The target was the Mce-associated protein Mas1A from an unclassified Dietzia, possibly just one domain of it: QRQLVEVRSDHREDELRRSAAEDATRLVVQLASYDHADVDANIEAVVAESTPEFADRYREVSEGLRELLANGQGTSTGTVTHAGVQSVDTERAVVLVFLDQEITNVTVPEGRVDASRMVVTLVRGGNRWLLDSAELA

The starting design was a 71-residue minibinder: DDDDDLKKYKNIVIVFIVLQAVIFNFDDDDDDFDNDDDFNRAVDILSKLLGAPPEEVKDLLKDIKKKIRPR

Computed backbone of the complex, before any changes:
């Protein structure tokens, strides 16, 4: 009976870890993928899955930079090549994400690929993870 | 005190870089950072948003650029 309780606890942690990696990956792709003609859709998609504090700041920065986004006429497609969970519990997860972005714009019409690493913090909200912070590593 | 404000927005500026790498032609060998019109406009906007001097914002963006590798 004690072994069953330990197995259930390990299973729950494994499920939290799996979902944190999956959600961090999806959110980073969303952060890193946009089309200049569809910037508002990107902003709203990120905001919908973020904590209120992150969402307010993300919207504030994105609105301040809206004209630069439109004038650059750019696209970016994000791909996460690896994700690793540094820590996870029932309330919070920290995930390291390896990101490639394929970018085109008026100054790089032939495209380029940029690689970066992000440390993503997720906070549990209901039965899903919410983006609370993202930092380059 | 100004350092604290910049830290509060640090992870949002990361989002800016991820979204806006398309606008900024960040090149490790490029000495023309300060001459890039889009770079300077972003510095001005972020300086107002963060309440930080433009030179501190420039340093932040340069530090962020070092963490992005062209492939």
């Amino acid at each position: 009976q004690r072994q069953l309780v330990e197995v259930r606890s390990d299973h729950r942690e494994d499920e939290l870890r799996r979902s944190a990696a999956e959600d961090a990956t999806r959110l980073v792709v969303q952060l890193a993928s946009y089309d200049h003609a569809d910037v508002d859709a990107n902003i709203e998609a990120v905001v919908a899955e973020s904590t209120p504090e992150f969402a307010d700041r993300y919207r504030e920065v994105s609105e301040g930079l809206r004209e630069l986004l439109a004038n650059g006429q750019g696209t970016s497609t994000g791909t996460v090549t690896h994700a690793g969970v540094q820590s996870v519990d029932t309330e919070r997860a920290v995930v390291l994400v390896f990101l490639d972005q394929e970018i085109t714009n008026v100054t790089v019409p032939e495209g380029r690929v940029d690689a970066s690493r992000m440390v993503v913090t997720l906070v549990r909200g209901g039965n899903r993870w919410l983006l609370d912070s993202a930092e380059l590593a | 005190d100004d350092d604290d404000d910049l830290k509060k927005y640090k992870n949002i500026v990361i989002v800016f870089i991820v979204l806006q790498a398309v606008i900024f032609n960040f090149d490790d060998d490029d000495d023309d950072f300060d001459n890039d019109d889009d770079f300077n406009r972003a510095v001005d906007i972020l300086s107002k948003l963060l309440g930080a001097p433009p030179e501190e914002v420039k340093d932040l963006l340069k530090d962020i650029k070092k963490k992005i590798r062209p492939r």

The site spanned helices and strands. The binder's first two helices lay against a helical stretch of the target from Phe54 to Leu68, while its third helix and tail met the target's strands around Val113, Ala115 and Leu136. Every structure and outcome here was computed, and none was measured. Each design was built on the best one so far, called the template, and compared with it.

## Design 1: I12L/I68V

Binder Ile12, in the first helix, rested on target Phe54 and Arg57, and Ile68, in the binder's tail, touched target Asp114 and Leu136. In the I12L/I68V variant, the predicted interaction was roughly preserved, and the template stayed. Leu12 had no steady partner and Val68 kept only target Asp114, but the binder shifted and made other contacts that may have compensated.

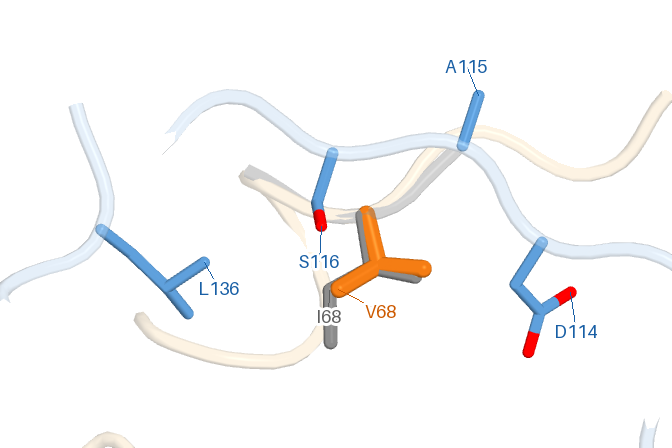
I68V beside target Asp114 and Leu136, with the old side chain gray, the new one orange and the target's residues blue. Only one of the repeated predictions is pictured each time, with dashes for its possible hydrogen bonds; the text goes by what most predictions agree on, which may be fewer bonds.

## Design 2: K8I/K67I

Let's talk about K8I/K67I. Binder Lys8, in the first helix, grazed target Arg57, and Lys67, in the third, lay against target Leu136 and Ala137. The pair hurt predicted binding and was dropped. No reliable pose emerged, so contacts could not explain the loss.

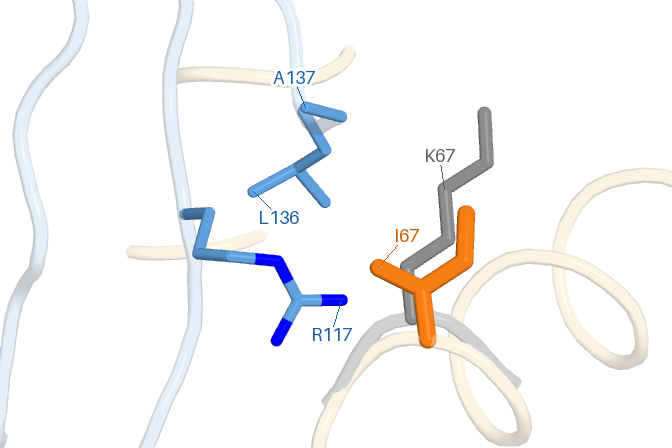
K67I near target Arg117, Leu136 and Ala137.

## Design 3: K67R/R69K

Binder Lys67 touched target Leu136 and Ala137, while Arg69 in the binder's tail shared a backbone hydrogen bond with target Ala115. Against the template, K67R/R69K was predicted to leave binding about unchanged, and it was not kept. Arg67 still touched target Leu136, and Lys69 retained the bond. Both replacements preserved positive charge, which probably made them easy to accommodate.

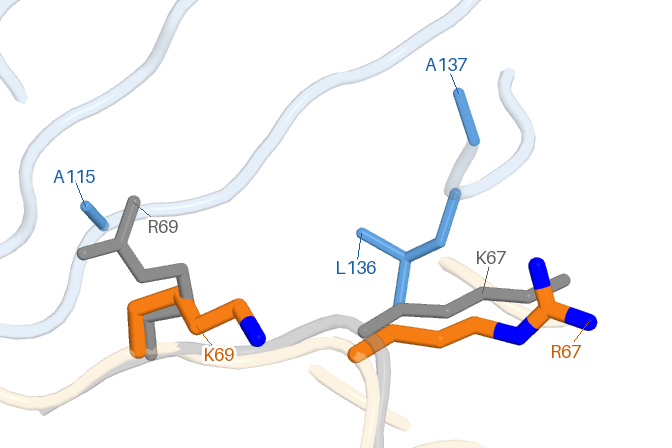
K67R/R69K with target Ala115, Leu136 and Ala137.

## Design 4: Q20K/D38F

Binder Gln20, ending the first helix, brushed target Tyr34 and Leu69, and Asp38, in the second helix, sat against target Leu68. Once Q20K/D38F was made, the modelled interaction was strengthened, and this became the template.

Lys20 settled against target Tyr34 and Leu69 and hydrogen-bonded to Tyr34, Asn42 and Tyr58. Phe38 covered target Leu68 and Gly72. Lysine offers a long carbon chain with a polar tip, and a ring likely suits a leucine surface better than a carboxylate does. Either replacement could have supplied the gain.

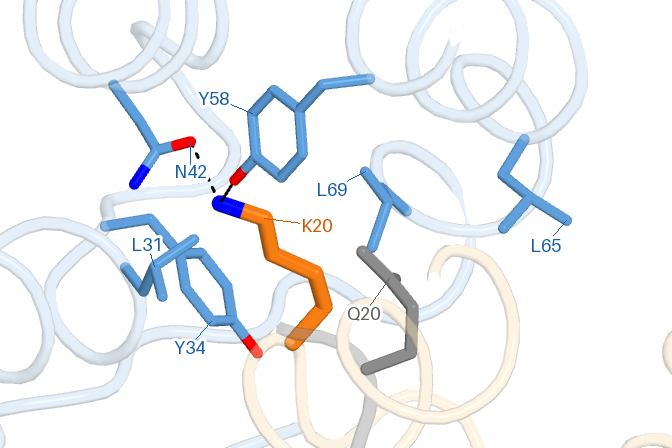
Q20K among target Tyr34, Asn42, Tyr58 and Leu69.

## Design 5: L49Q/K67F

Binder Leu49, in the second helix, lay on target Gly64 and Leu65, and binder Lys67 on target Leu136 and Ala137. The computed effect of L49Q/K67F was strongly unfavorable, so the template stood. The pose was uncertain. Putting a polar amide on a nonpolar patch may have been costly, though Phe67 could also have contributed.

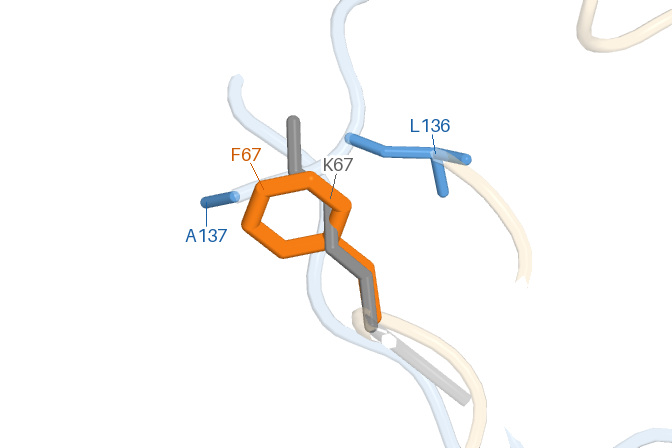
K67F beside target Leu136 and Ala137.

## Design 6: V13A

Val13, in the binder's first helix, only just reached target Val61. Placed in the template, V13A seemed unfavorable to predicted binding and was set aside. Ala13 touched target Leu136 instead, and binder Phe16 lost target Leu69. Despite its light contact, the valine may have helped seat the helix.

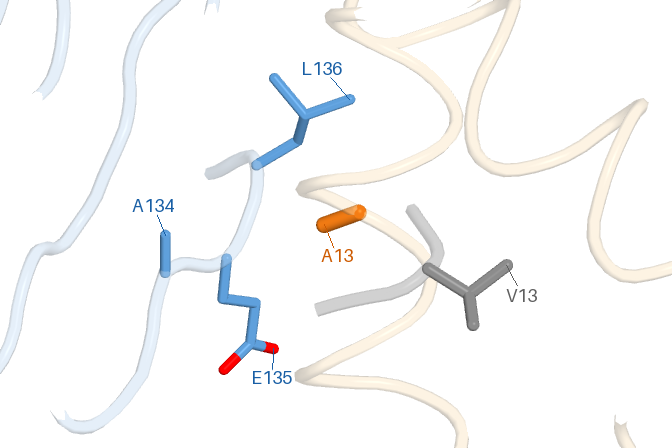
V13A near target Ala134, Glu135 and Leu136, with the old binder laid onto the new pose.

## Design 7: K20S/F38Y

Binder Lys20 engaged target Tyr34, Asn42, Tyr58 and Leu69, while binder Phe38 covered target Leu68 and Gly72. In the K20S/F38Y variant, the predicted interaction was weakened, and the template held. There was no dependable pose to inspect. Serine was probably too short for lysine's contacts, but its effect could not be separated from that of the tyrosine.

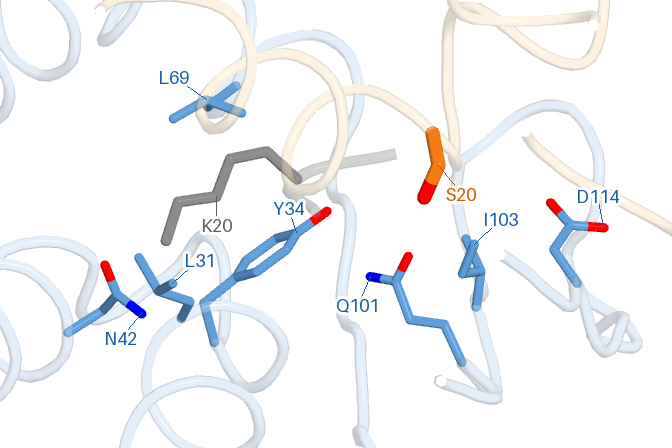
K20S laid onto the earlier design's pose, near target Tyr34, Asn42 and Leu69.

## Design 8: L19F/A21L

Let's talk about L19F/A21L. Binder Leu19, in the first helix, nestled against target Leu31, Ala32 and Met118. Ala21, in the binder's next loop, touched target Ile103 and made backbone hydrogen bonds to Tyr34 and Asn105. The pair helped predicted binding and was carried forward.

Phe19 kept the leucine's contacts, including a backbone bond to target Gln101, and added Leu99. Binder Leu21 traded its old partners for target Leu68. Fuller hydrophobic packing was the likely benefit, although neither replacement was tested alone.

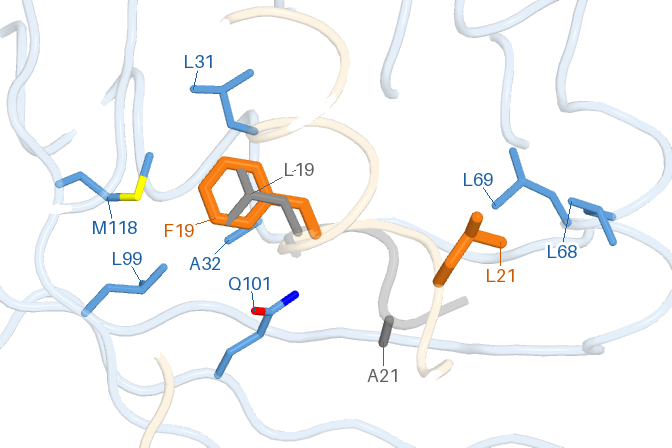
L19F/A21L with target Leu31, Ala32, Leu68, Leu99 and Met118.

## Design 9: V18L/L49M

Binder Val18, in the first helix, touched target Leu136 and made a backbone bond to Gln101, while binder Leu49 met target Val61 and Leu65. Against the template, V18L/L49M was predicted to make a poorer binder and was discarded. Leu18 gained target Met118 but lost the bond, and Met49 exchanged target Leu65 for Gly64. Both side chains remained hydrophobic, suggesting that shape mattered too.

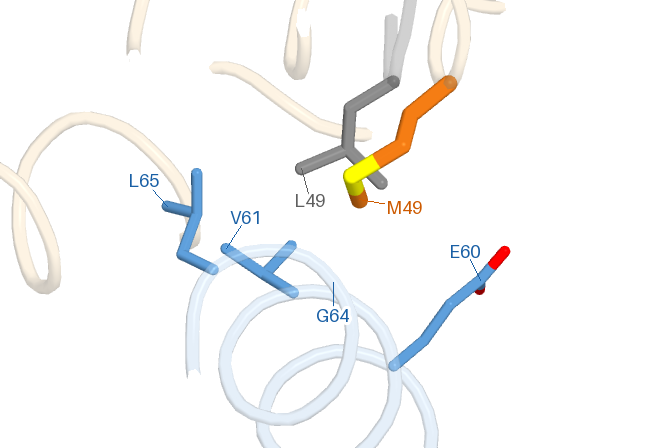
L49M beside target Val61, Gly64 and Leu65.

## Design 10: L49Q/R71G

Binder Leu49 rested on target Val61 and Leu65. The binder's last residue, Arg71, lay along target Ala115, with a salt bridge to Asp100 and a backbone bond to Val113. Once L49Q/R71G was made, the modelled interaction was severely undermined, and the template remained.

No trustworthy pose resulted. Glycine cannot supply that side-chain salt bridge, but both designs containing L49Q had fallen sharply, so the glutamine was also a suspect.

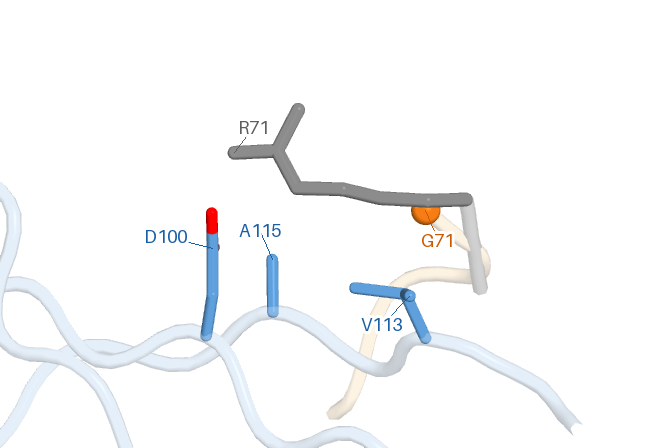
R71G with target Asp100, Val113 and Ala115.

## Design 11: N11G/F19R

In the binder's first helix, Asn11 touched target Glu135, and Phe19 sat among target Leu31, Ala32, Leu99 and Met118. The predicted effect of N11G/F19R was unfavorable, and neither replacement was kept. Gly11 made no lasting contact, and Arg19 merely skimmed target Gln101. A charge probably suited the hydrophobic pocket poorly, and glycine may have loosened the helix.

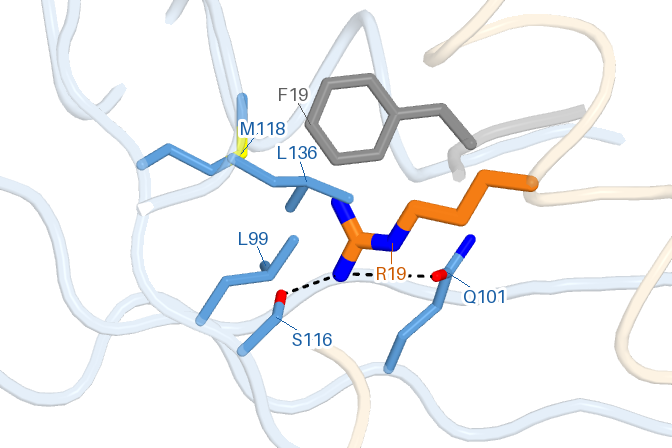
F19R near target Leu99, Gln101 and Met118, with the old binder laid onto the new pose.

## Design 12: Y9L/N25Q

Binder Tyr9, in the first helix, touched target Arg57, Glu60 and Val61 and hydrogen-bonded to Glu60. Asn25, in a binder loop, had no steady partner. Placed in the template, Y9L/N25Q appeared favorable to computed binding and was adopted.

Leu9 only brushed target Arg57 and Val61, and Gln25 stayed free, so their own contacts did not explain the gain. It may have been indirect: binder Val13 now pressed on target Val61, and binder Arg41 formed a salt bridge with target Glu67.

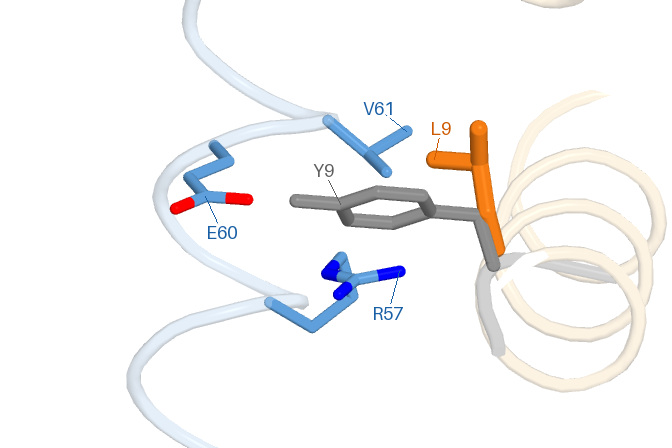
Y9L beside target Arg57, Glu60 and Val61.

## Design 13: I64Y

Ile64, in the binder's third helix, leaned on target Leu136. In the I64Y variant, the predicted interaction was weakened, so isoleucine stayed. Tyr64 kept that contact, but the second helix's contacts rearranged, and binder Arg41 lost its salt bridge to target Glu67. The larger ring may have nudged the binder's helices out of position.

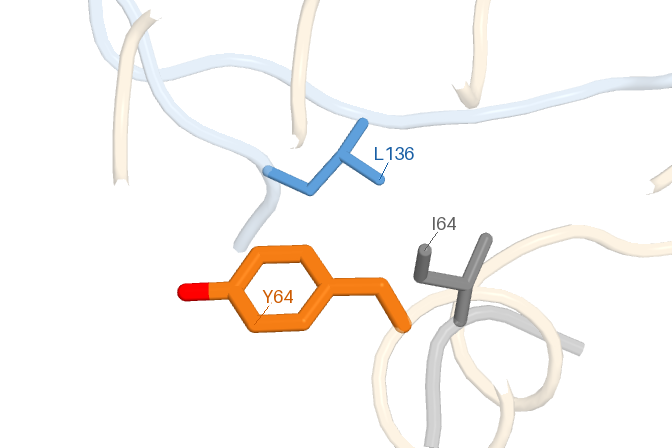
I64Y against target Leu136.

## Design 14: I45H

Let's talk about I45H, in the binder's second helix, where Ile45 touched target Leu68. It hurt predicted binding badly and was dropped. His45 touched target Leu65 and hydrogen-bonded to the backbone of Gly64, but binder Phe38 lost target Asn71 and binder Arg41 lost its salt bridge. The new bond apparently could not make up for a polar ring among leucines.

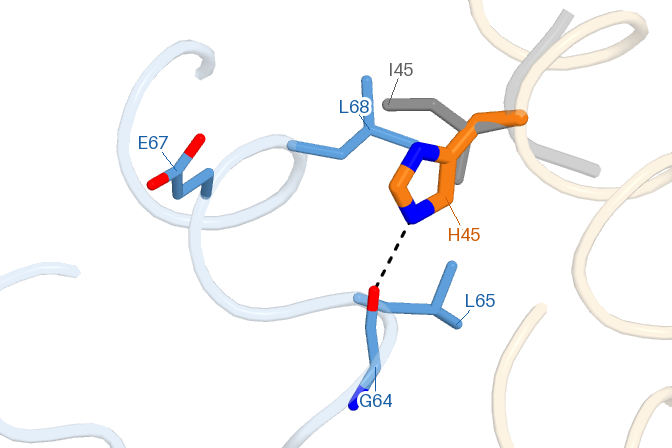
I45H among target Gly64, Leu65, Glu67 and Leu68.

## Design 15: V22P

Val22, in the loop after the binder's first helix, rested on target Ile103. Against the template, V22P was predicted to make a better binder, and it became the new template. Pro22 touched target Asn105, while binder Val15 and Ile68 regained target Ala134 and Leu136, respectively. Proline restricts the backbone and may have held the loop in a useful shape.

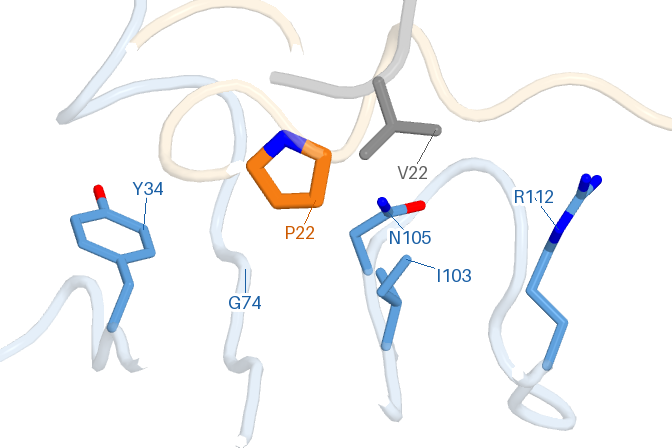
V22P near target Tyr34, Ile103 and Asn105.

## Design 16: V15I

Val15, in the binder's first helix, touched target Ala134. Once V15I was made, the computed interaction was essentially preserved, and the template was retained. Ile15 had the same partner, so the extra carbon apparently fitted without adding much.

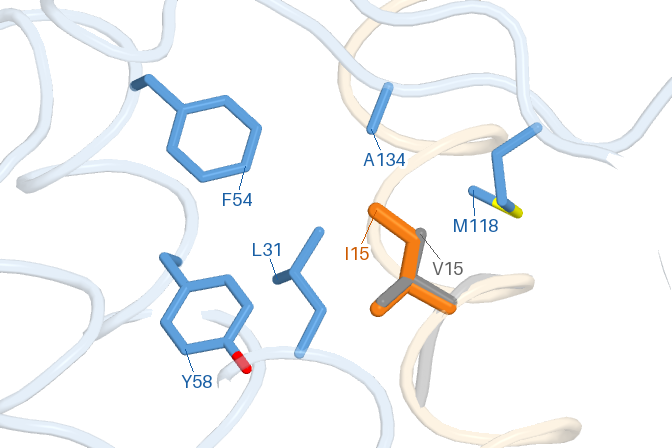
V15I with target Leu31, Phe54 and Ala134.

## Design 17: V13A/L49I

Binder Val13 and Leu49 lay on target Val61 and Leu65, respectively. The modelled effect of V13A/L49I was unfavorable, and the pair was left behind. Ala13 still met target Val61, but Ile49 only grazed target Gly64. Isoleucine's earlier branching may have shortened its reach, although V13A had already hurt on its own.

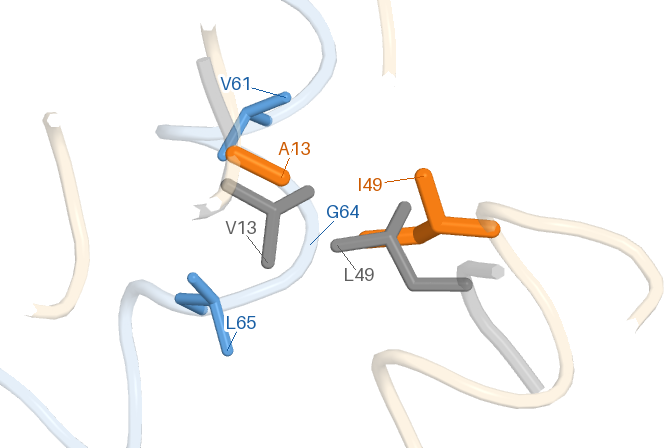
V13A/L49I beside target Val61, Gly64 and Leu65.

## Design 18: F16I/P54E

Binder Phe16, in the first helix, spread across target Tyr58, Val61, Ser62, Leu65 and Leu69. Pro54, in the binder's third helix, had no regular target contact. In the template, F16I/P54E seemed inconsequential for predicted binding and was not adopted. Ile16 kept only target Tyr58 and Val61, and binder Glu54 stayed free. New contacts elsewhere, such as binder Val15 on target Leu31, may have offset the loss.

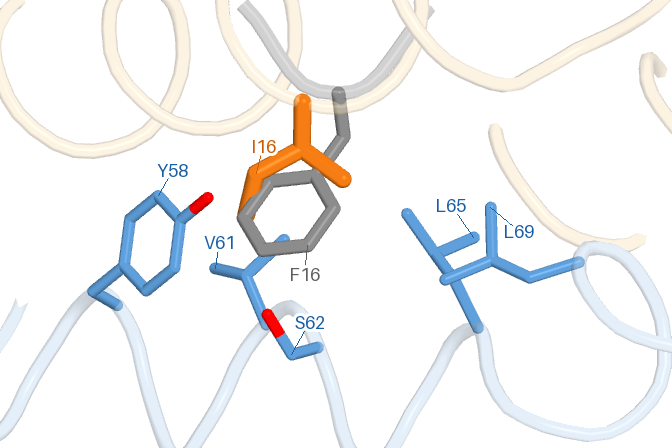
F16I with target Tyr58, Val61, Ser62, Leu65 and Leu69.

## Design 19: V18G/D59K

Binder Val18 lightly touched target Gln101 and Leu136, while Asp59, in the binder's third helix, had no steady target partner. In the V18G/D59K variant, the predicted interaction was weakened, and the template stayed. Gly18 only brushed target Gln101, Lys59 found no partner, and binder Phe19 traded target Leu31 for Leu136. Glycine may have unsettled the helix beside Phe19, though the charge reversal could also have mattered.

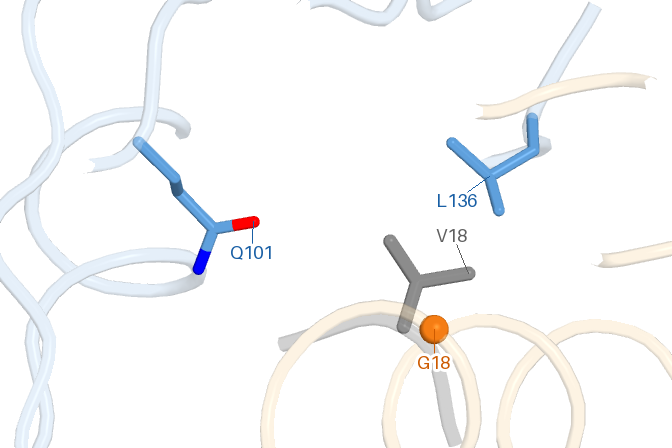
V18G near target Gln101 and Leu136.

## What the target wanted

Design 15 was the best overall, combining Y9L/L19F/Q20K/A21L/V22P/N25Q/D38F. It was predicted to bind far better than the start, with a confidently modelled interface.

Its sequence was: DDDDDLKKLKNIVIVFIVFKLPIFQFDDDDDDFDNDDFFNRAVDILSKLLGAPPEEVKDLLKDIKKKIRPR

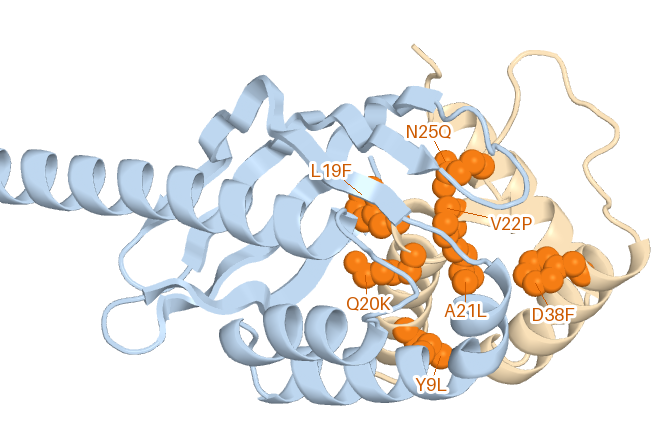
The whole final complex, with the target pale blue, the binder pale orange and the side chains that differ from the start as orange spheres.

The predictions favored a largely hydrophobic first helix on the binder. Ile12 and Phe16 lay on the target's helical face around Tyr58 and Val61, though isoleucine seemed tolerable at 16. Binder Phe19 filled the pocket of target Leu31, Ala32, Leu99 and Met118, and the long, polar-tipped Lys20 reached target Tyr34 and Asn42. In the following loop, they favored leucine at 21 and a rigid proline at 22, the only improvement isolated to a single replacement.

The binder's second helix did best with nonpolar Phe38, Ile45 and Leu49 over target Leu68 and Leu65, and with positive Arg41 opposite target Glu67. Its tail added backbone bonds to target Val113 and Ala115 and a salt bridge from binder Arg71 to target Asp100. Either lysine or arginine served at binder positions 67 and 69.

The predictions argued most directly against histidine at binder position 45, alanine at 13 and tyrosine at 64. With less certainty, because the replacements came in pairs, they also disfavored replacing Leu49 or Val18, putting a charge at 19, shortening Lys20 or Arg71, making position 67 hydrophobic, or introducing glycine into the first helix.